Student: The target is the endoribonuclease YbeY from unclassified Chlamydiota.

Target sequence: MHIHIFNEQSDLPIHSSQVKHLILFVLETFKKKYDEMSVYFVSEEKICAMHQTFFDDPTSTDCISFPMDNENDLGYTILGEIFVCPKAAIDYANAQKKDVFEELSHYVVHGMLHLLGFRDDQEKLKKEMFKKQQSIINKLKTKKLLLAKSQ

Starting binder: QPPDPDNMSEEDIVEWVRRYLERAGGRYYEMLFFSAEILATRNGFSPEEIEELQEEVEEAVEEVLRALAQ

Tutor: All the structures and effects we discuss are computed predictions about the interface, not measurements.

Student: The first step mutates the binder's proline 5 to phenylalanine, alanine 24 to tyrosine, phenylalanine 34 to arginine and leucine 39 to isoleucine. What do the original residues touch?

Tutor: On the target, Pro5 and Leu39 touch Phe6, Ala24 touches Met68, and Phe34 covers Ala49, Met50, Thr53 and Phe54. The variant ranks lower, with no reliable pose. Putting charge on that largely nonpolar patch may hurt, but no mutation is isolated.

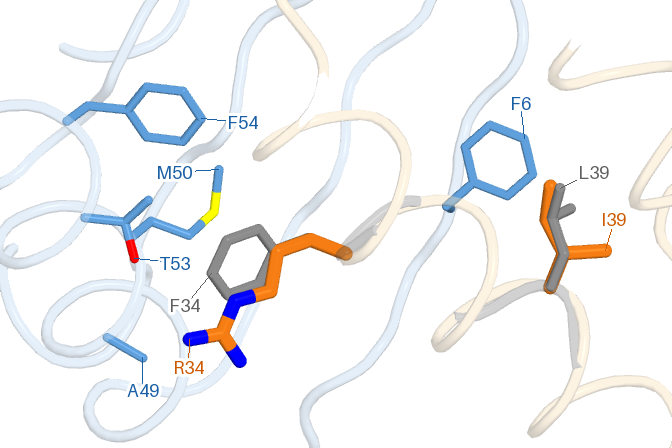
Phenylalanine 34 to arginine and leucine 39 to isoleucine, overlaid on the earlier pose near target Phe6, Met50 and Phe54, with old side chains gray, new ones orange and target residues blue. In every panel, a dashed line is a polar contact in that particular model; the text follows the consensus of the predictions, so the two can differ.

Student: What about proline 3 to tyrosine, in the opening loop?

Tutor: Pro3 only grazes the target's His4. The mutation is expected to hurt, and the binder's placement becomes uncertain. The contacts don't explain why.

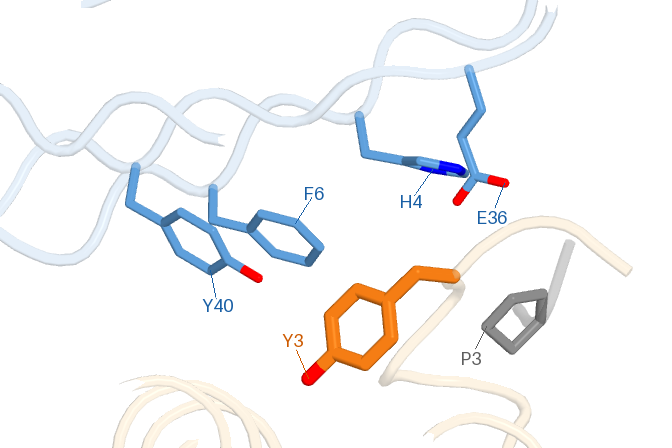
Proline 3 to tyrosine, overlaid near target His4, Phe6 and Glu36.

Student: And tyrosine 20 to arginine, glutamate 30 to phenylalanine, phenylalanine 34 to leucine and serine 35 to leucine?

Tutor: Tyr20 touches the target's Met68 and hydrogen-bonds to its Glu81, Glu30 meets Thr53 and Phe54, Phe34 covers the Met50 patch, and Ser35 hydrogen-bonds to Tyr40. This set ranks lower. No convincing pose emerges, and the cause cannot be singled out.

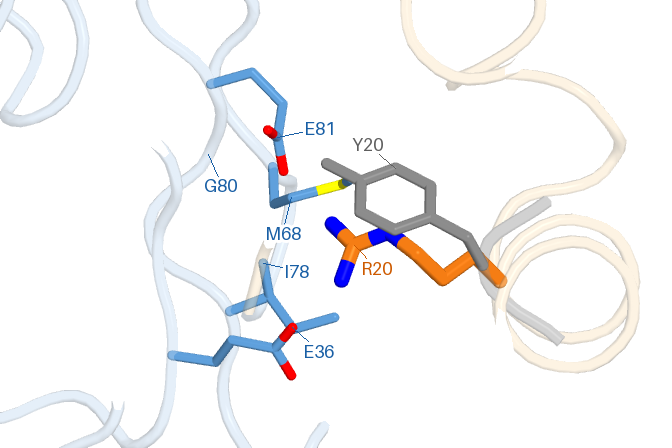
Tyrosine 20 to arginine, overlaid near target Glu36, Met68 and Glu81.

Student: Suppose we change tyrosine 20 to proline and phenylalanine 34 to lysine.

Tutor: Those rings rest against the target's Met68 and Met50, respectively. The pair is predicted to destabilize the complex, leaving no dependable pose. Proline may disrupt the first helix, and lysine may suit the nonpolar patch poorly.

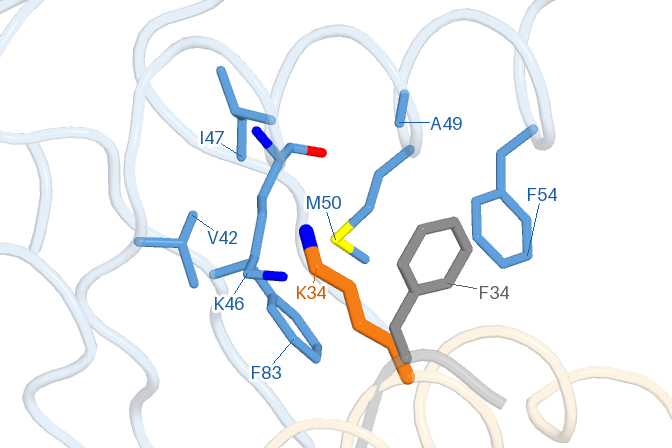
Phenylalanine 34 to lysine, overlaid near target Lys46, Met50 and Phe54.

Student: How does arginine 23 to aspartate fare?

Tutor: Arg23, in the first helix, forms a salt bridge with the target's Glu36 and lies against Tyr76 and Ile78. Aspartate is expected to reduce affinity. The pose is unresolved, perhaps because Glu36 repels the new negative charge.

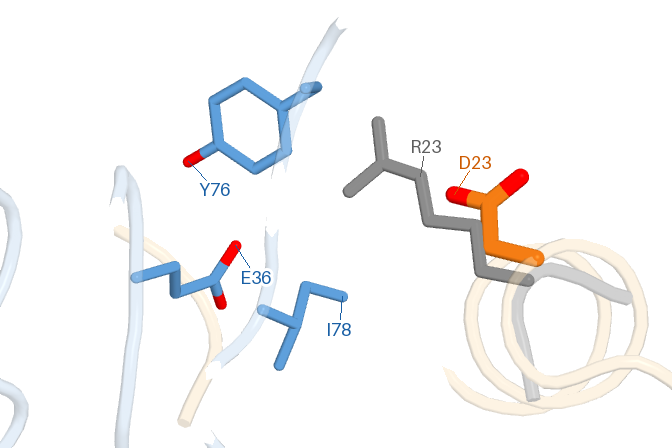
Arginine 23 to aspartate, overlaid near target Glu36, Tyr76 and Ile78.

Student: And serine 35 to methionine?

Tutor: Ser35, in the second helix, hydrogen-bonds to the target's Tyr40. Methionine ranks lower and yields no trustworthy pose. It gives up the hydroxyl and may crowd the site.

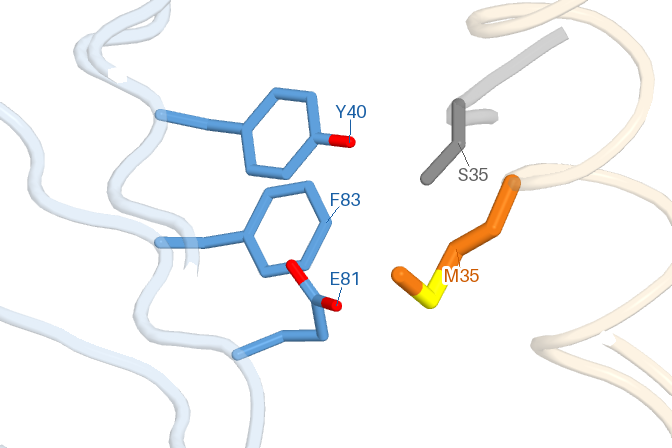
Serine 35 to methionine, with target Tyr40, Glu81 and Phe83.

Student: Next come proline 2 to alanine, alanine 24 to isoleucine, arginine 27 to asparagine and leucine 39 to methionine.

Tutor: In that order, they touch the target's His2, Met68, the Pro67 to Asp69 stretch (faintly) and Phe6. The ranking is essentially unchanged. Ile24 and Met39 keep the same partners, Ala2 and Asn27 make only glancing contact, and gains and losses elsewhere may cancel. The starting design remains the template.

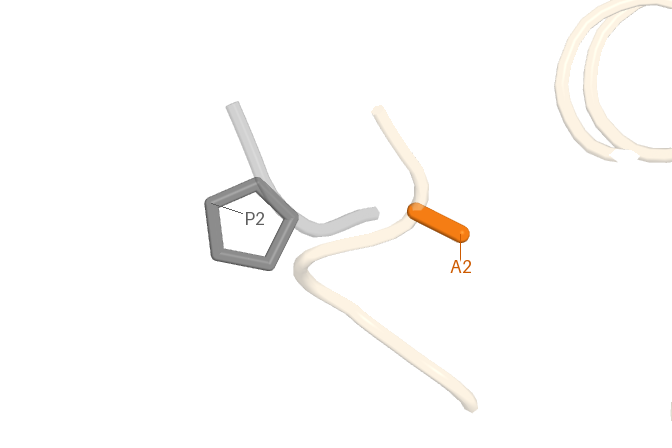
Proline 2 to alanine, with the old binder overlaid on the new pose and no target residue close enough to draw.

Student: What of tyrosine 20 to arginine, arginine 23 to histidine, alanine 24 to arginine and glutamate 30 to proline?

Tutor: On the target, Tyr20 bonds to Glu81, Arg23 pairs with Glu36, Ala24 touches Met68, and Glu30 meets Thr53 and Phe54. This combination ranks higher and becomes the template.

Arg20 now forms salt bridges with the target's Glu36 and Glu81. Arg24 also pairs with Glu81, hydrogen-bonds to the backbone of Phe66 and Pro67, and lies against Met68. His23 keeps Ile78, and Pro30 keeps Phe54. Matching the acidic patch probably helps, though the credit is shared, and Arg20 also appears in a lower-ranked set.

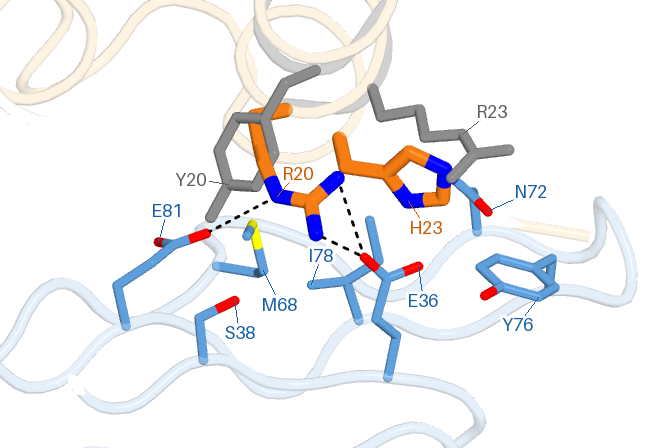
Arginine 23 to histidine and tyrosine 20 to arginine, with target Glu36, Ile78 and Glu81.

Student: What does proline 3 to tyrosine do on this template?

Tutor: Here Pro3 has no lasting target contact. The variant ranks far higher and is carried forward. Tyr3 lies against the target's His4, and the binder's Pro2 and Arg20 gain contact with its Tyr76 and Ile78, although Arg42 loses its salt bridge to Glu8. The ring may help anchor the loop. Since the same mutation ranks lower on the starting design, its value evidently depends on the surrounding sequence.

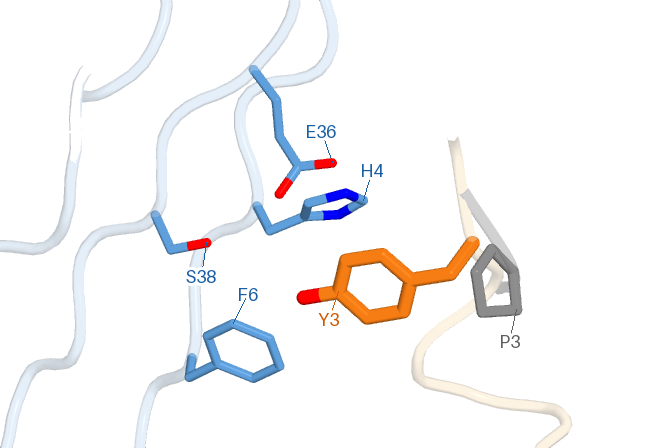
Proline 3 to tyrosine, with target His4, Phe6 and Glu36.

Student: How about methionine 31 to phenylalanine?

Tutor: Met31, in the second helix, sits among the target's Phe54, Phe66, Glu81 and Phe83. The swap is expected to hurt. Phe31 keeps those partners, but the binder's His23 and Arg27 lose the target's Ile78 and Asp69. A rigid ring may fit this aromatic pocket less comfortably than a flexible chain.

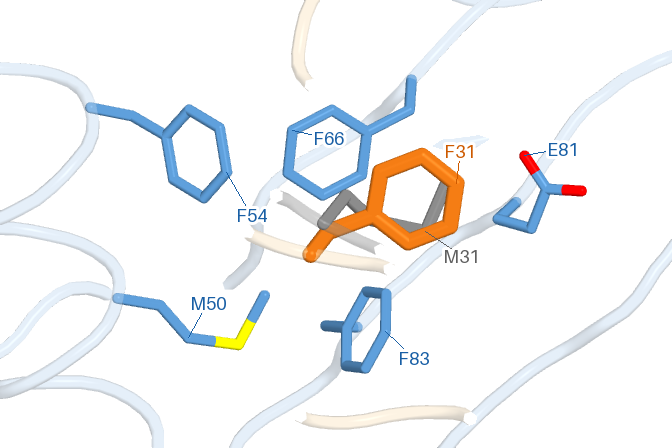
Methionine 31 to phenylalanine, with target Phe54, Phe66 and Phe83.

Student: And threonine 41 to histidine?

Tutor: Thr41, further along that helix, has no consistent partner. Histidine is expected to enhance affinity and joins the template. It hydrogen-bonds to the target's Glu8, probably thanks to its longer reach, while the binder's Arg42 gains a hydrogen bond to the backbone of the target's Ile5.

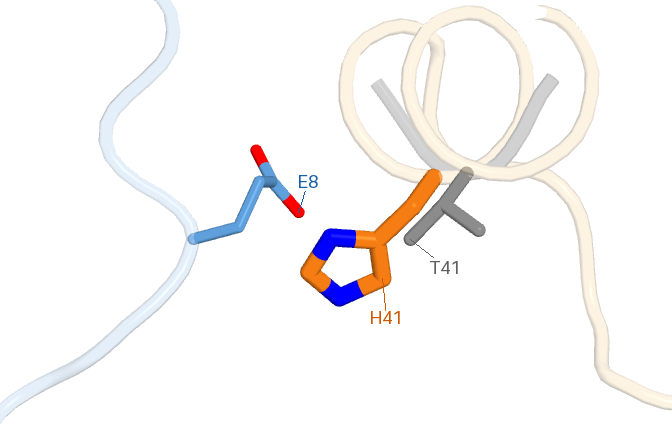
Threonine 41 to histidine, with target Glu8.

Student: Consider glutamine 1 to glutamate, arginine 24 to glutamine, proline 30 to arginine and serine 35 to glycine.

Tutor: Gln1 brushes the target's Glu36 and Tyr76, Arg24 holds Glu81 and the Phe66 and Pro67 backbone, Pro30 touches Thr53 and Phe54, and Ser35 bonds to Tyr40. The variant ranks far lower, without a credible pose. Losing the polar links from Arg24 and Ser35 is a plausible cause.

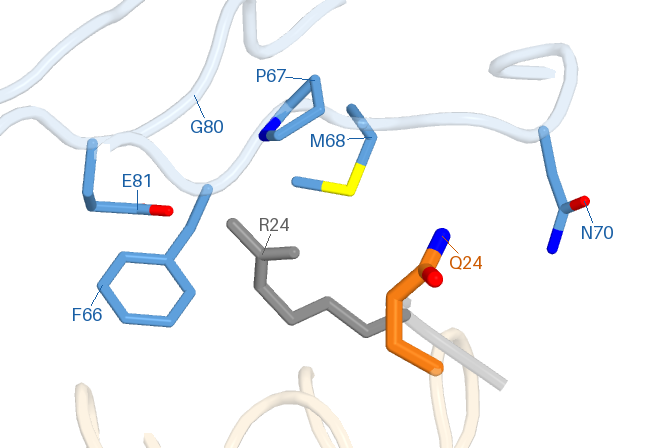
Arginine 24 to glutamine, overlaid near target Phe66, Pro67 and Glu81.

Student: What happens with glutamate 58 to alanine?

Tutor: Glu58, in the third helix, makes no regular target contact. The ranking hardly moves, so the template stays. Alanine also finds no partner, which likely explains it.

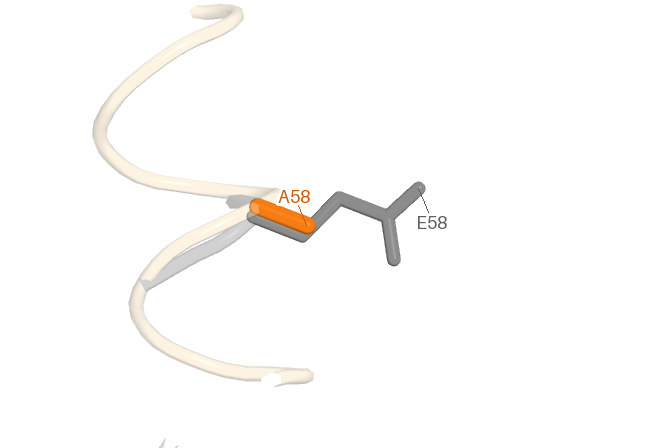
Glutamate 58 to alanine, with no target residue close enough to draw.

Student: And glutamine 1 to isoleucine, arginine 24 to aspartate, glutamate 37 to glutamine and arginine 42 to proline?

Tutor: Gln1 skims the target's Glu36 and Tyr76, Arg24 pairs with Glu81, Glu37 pairs with Lys46, and Arg42 touches Phe6 and the Ile5 backbone. Together these are predicted to destabilize the complex greatly, and no clear pose remains. Aspartate may repel Glu81, glutamine cannot form the salt bridge, and proline may distort the helix.

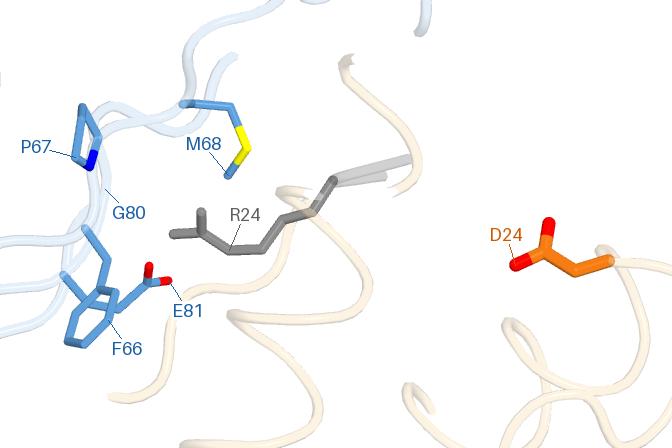
Arginine 24 to aspartate, overlaid near target Phe66, Met68 and Glu81.

Student: What about arginine 20 to methionine?

Tutor: Arg20 bridges the target's Glu36 and Glu81 and touches Ile78. Methionine is expected to reduce affinity sharply. The binder shifts, Met20 lands against the target's Phe54 and Phe66, and the hydrogen bonds from His41 and Arg42 disappear. This lone mutation suggests that the arginine's charge helps position the whole binder.

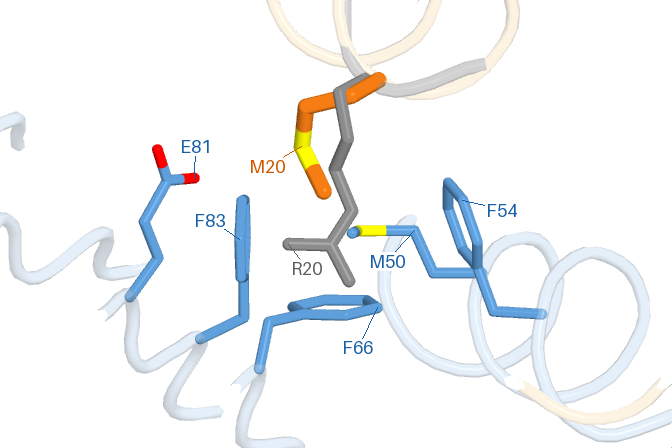
Arginine 20 to methionine, with the old binder overlaid on the new pose near target Phe54, Phe66 and Glu81.

Student: And proline 2 to serine with arginine 27 to serine?

Tutor: Both sit in loops, Pro2 against the target's His2 and Tyr76, and Arg27 paired with its Asp69. The variant ranks far lower and cannot be placed with confidence. Lost packing or lost charge could matter, though replacing both residues within an earlier set makes little difference on the starting design.

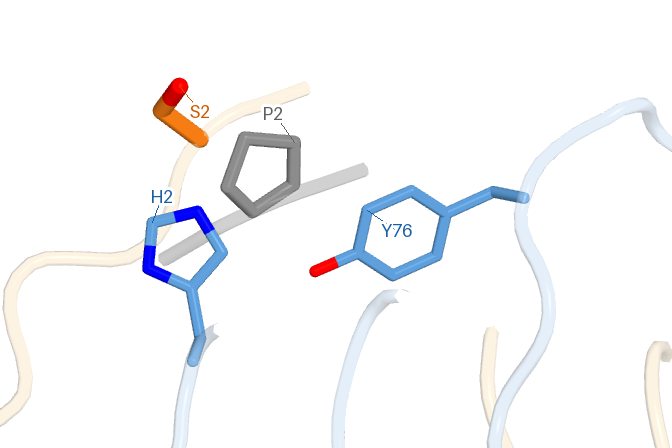
Proline 2 to serine, overlaid near target His2 and Tyr76.

Student: How about histidine 23 to alanine with arginine 42 to histidine?

Tutor: His23 lies against the target's Met68, Leu74 and Ile78, while Arg42 touches Phe6 and bonds to the Ile5 backbone. The pair is expected to help and becomes the template. Ala23 only brushes Met68 and Asp69, His42 keeps Phe6 without the backbone bond, and the binder's His41 gains packing against the target's Glu8. These contacts don't clearly explain the gain.

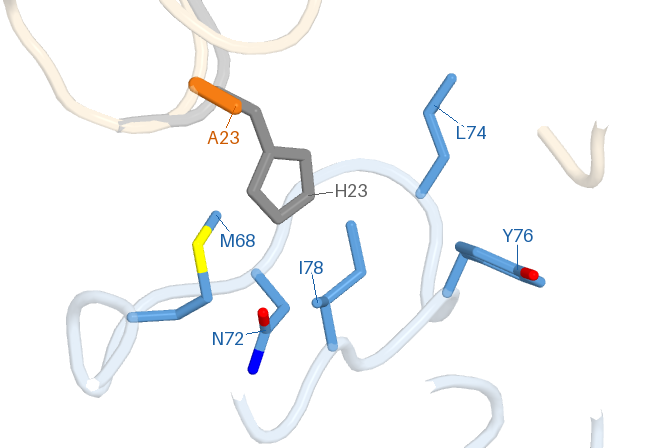
Histidine 23 to alanine, with target Met68, Leu74 and Ile78.

Student: Which design is best overall?

Tutor: That one, which ranks far higher than the start and has a confidently predicted interface.

Final binder: QPYDPDNMSEEDIVEWVRRRLEARGGRYYPMLFFSAEILAHHNGFSPEEIEELQEEVEEAVEEVLRALAQ

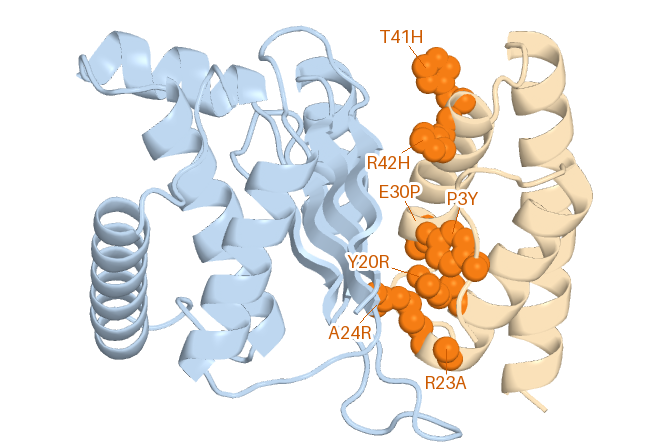
The final complex, with the target pale blue, the binder pale orange and side chains that differ from the start as orange spheres.

Student: So what does this target want from a binder?

Tutor: The predictions favor arginine at binder position 20, between the target's Glu36 and Glu81. Less directly, they support Arg24 against the target's Phe66 and Pro67 backbone, and salt bridges from Arg27 to its Asp69 and from Glu37 to its Lys46.

They favor flexible Met31 in the target's aromatic pocket, with Phe34 kept on its Met50 patch and Ile38 and Leu39 on its Phe6. The polar contacts call for small Ser35 at the target's Tyr40 and His41 at its Glu8. Tyr3 against the target's His4 helps on the template carrying Arg20 and Arg24.

They argue against removing the charge at binder position 20, placing aspartate at 23, and adding bulk at 31 or 35. Charge at 34, aspartate at 24 and proline at 20 or 42 also look unfavorable, though these appear only alongside other mutations.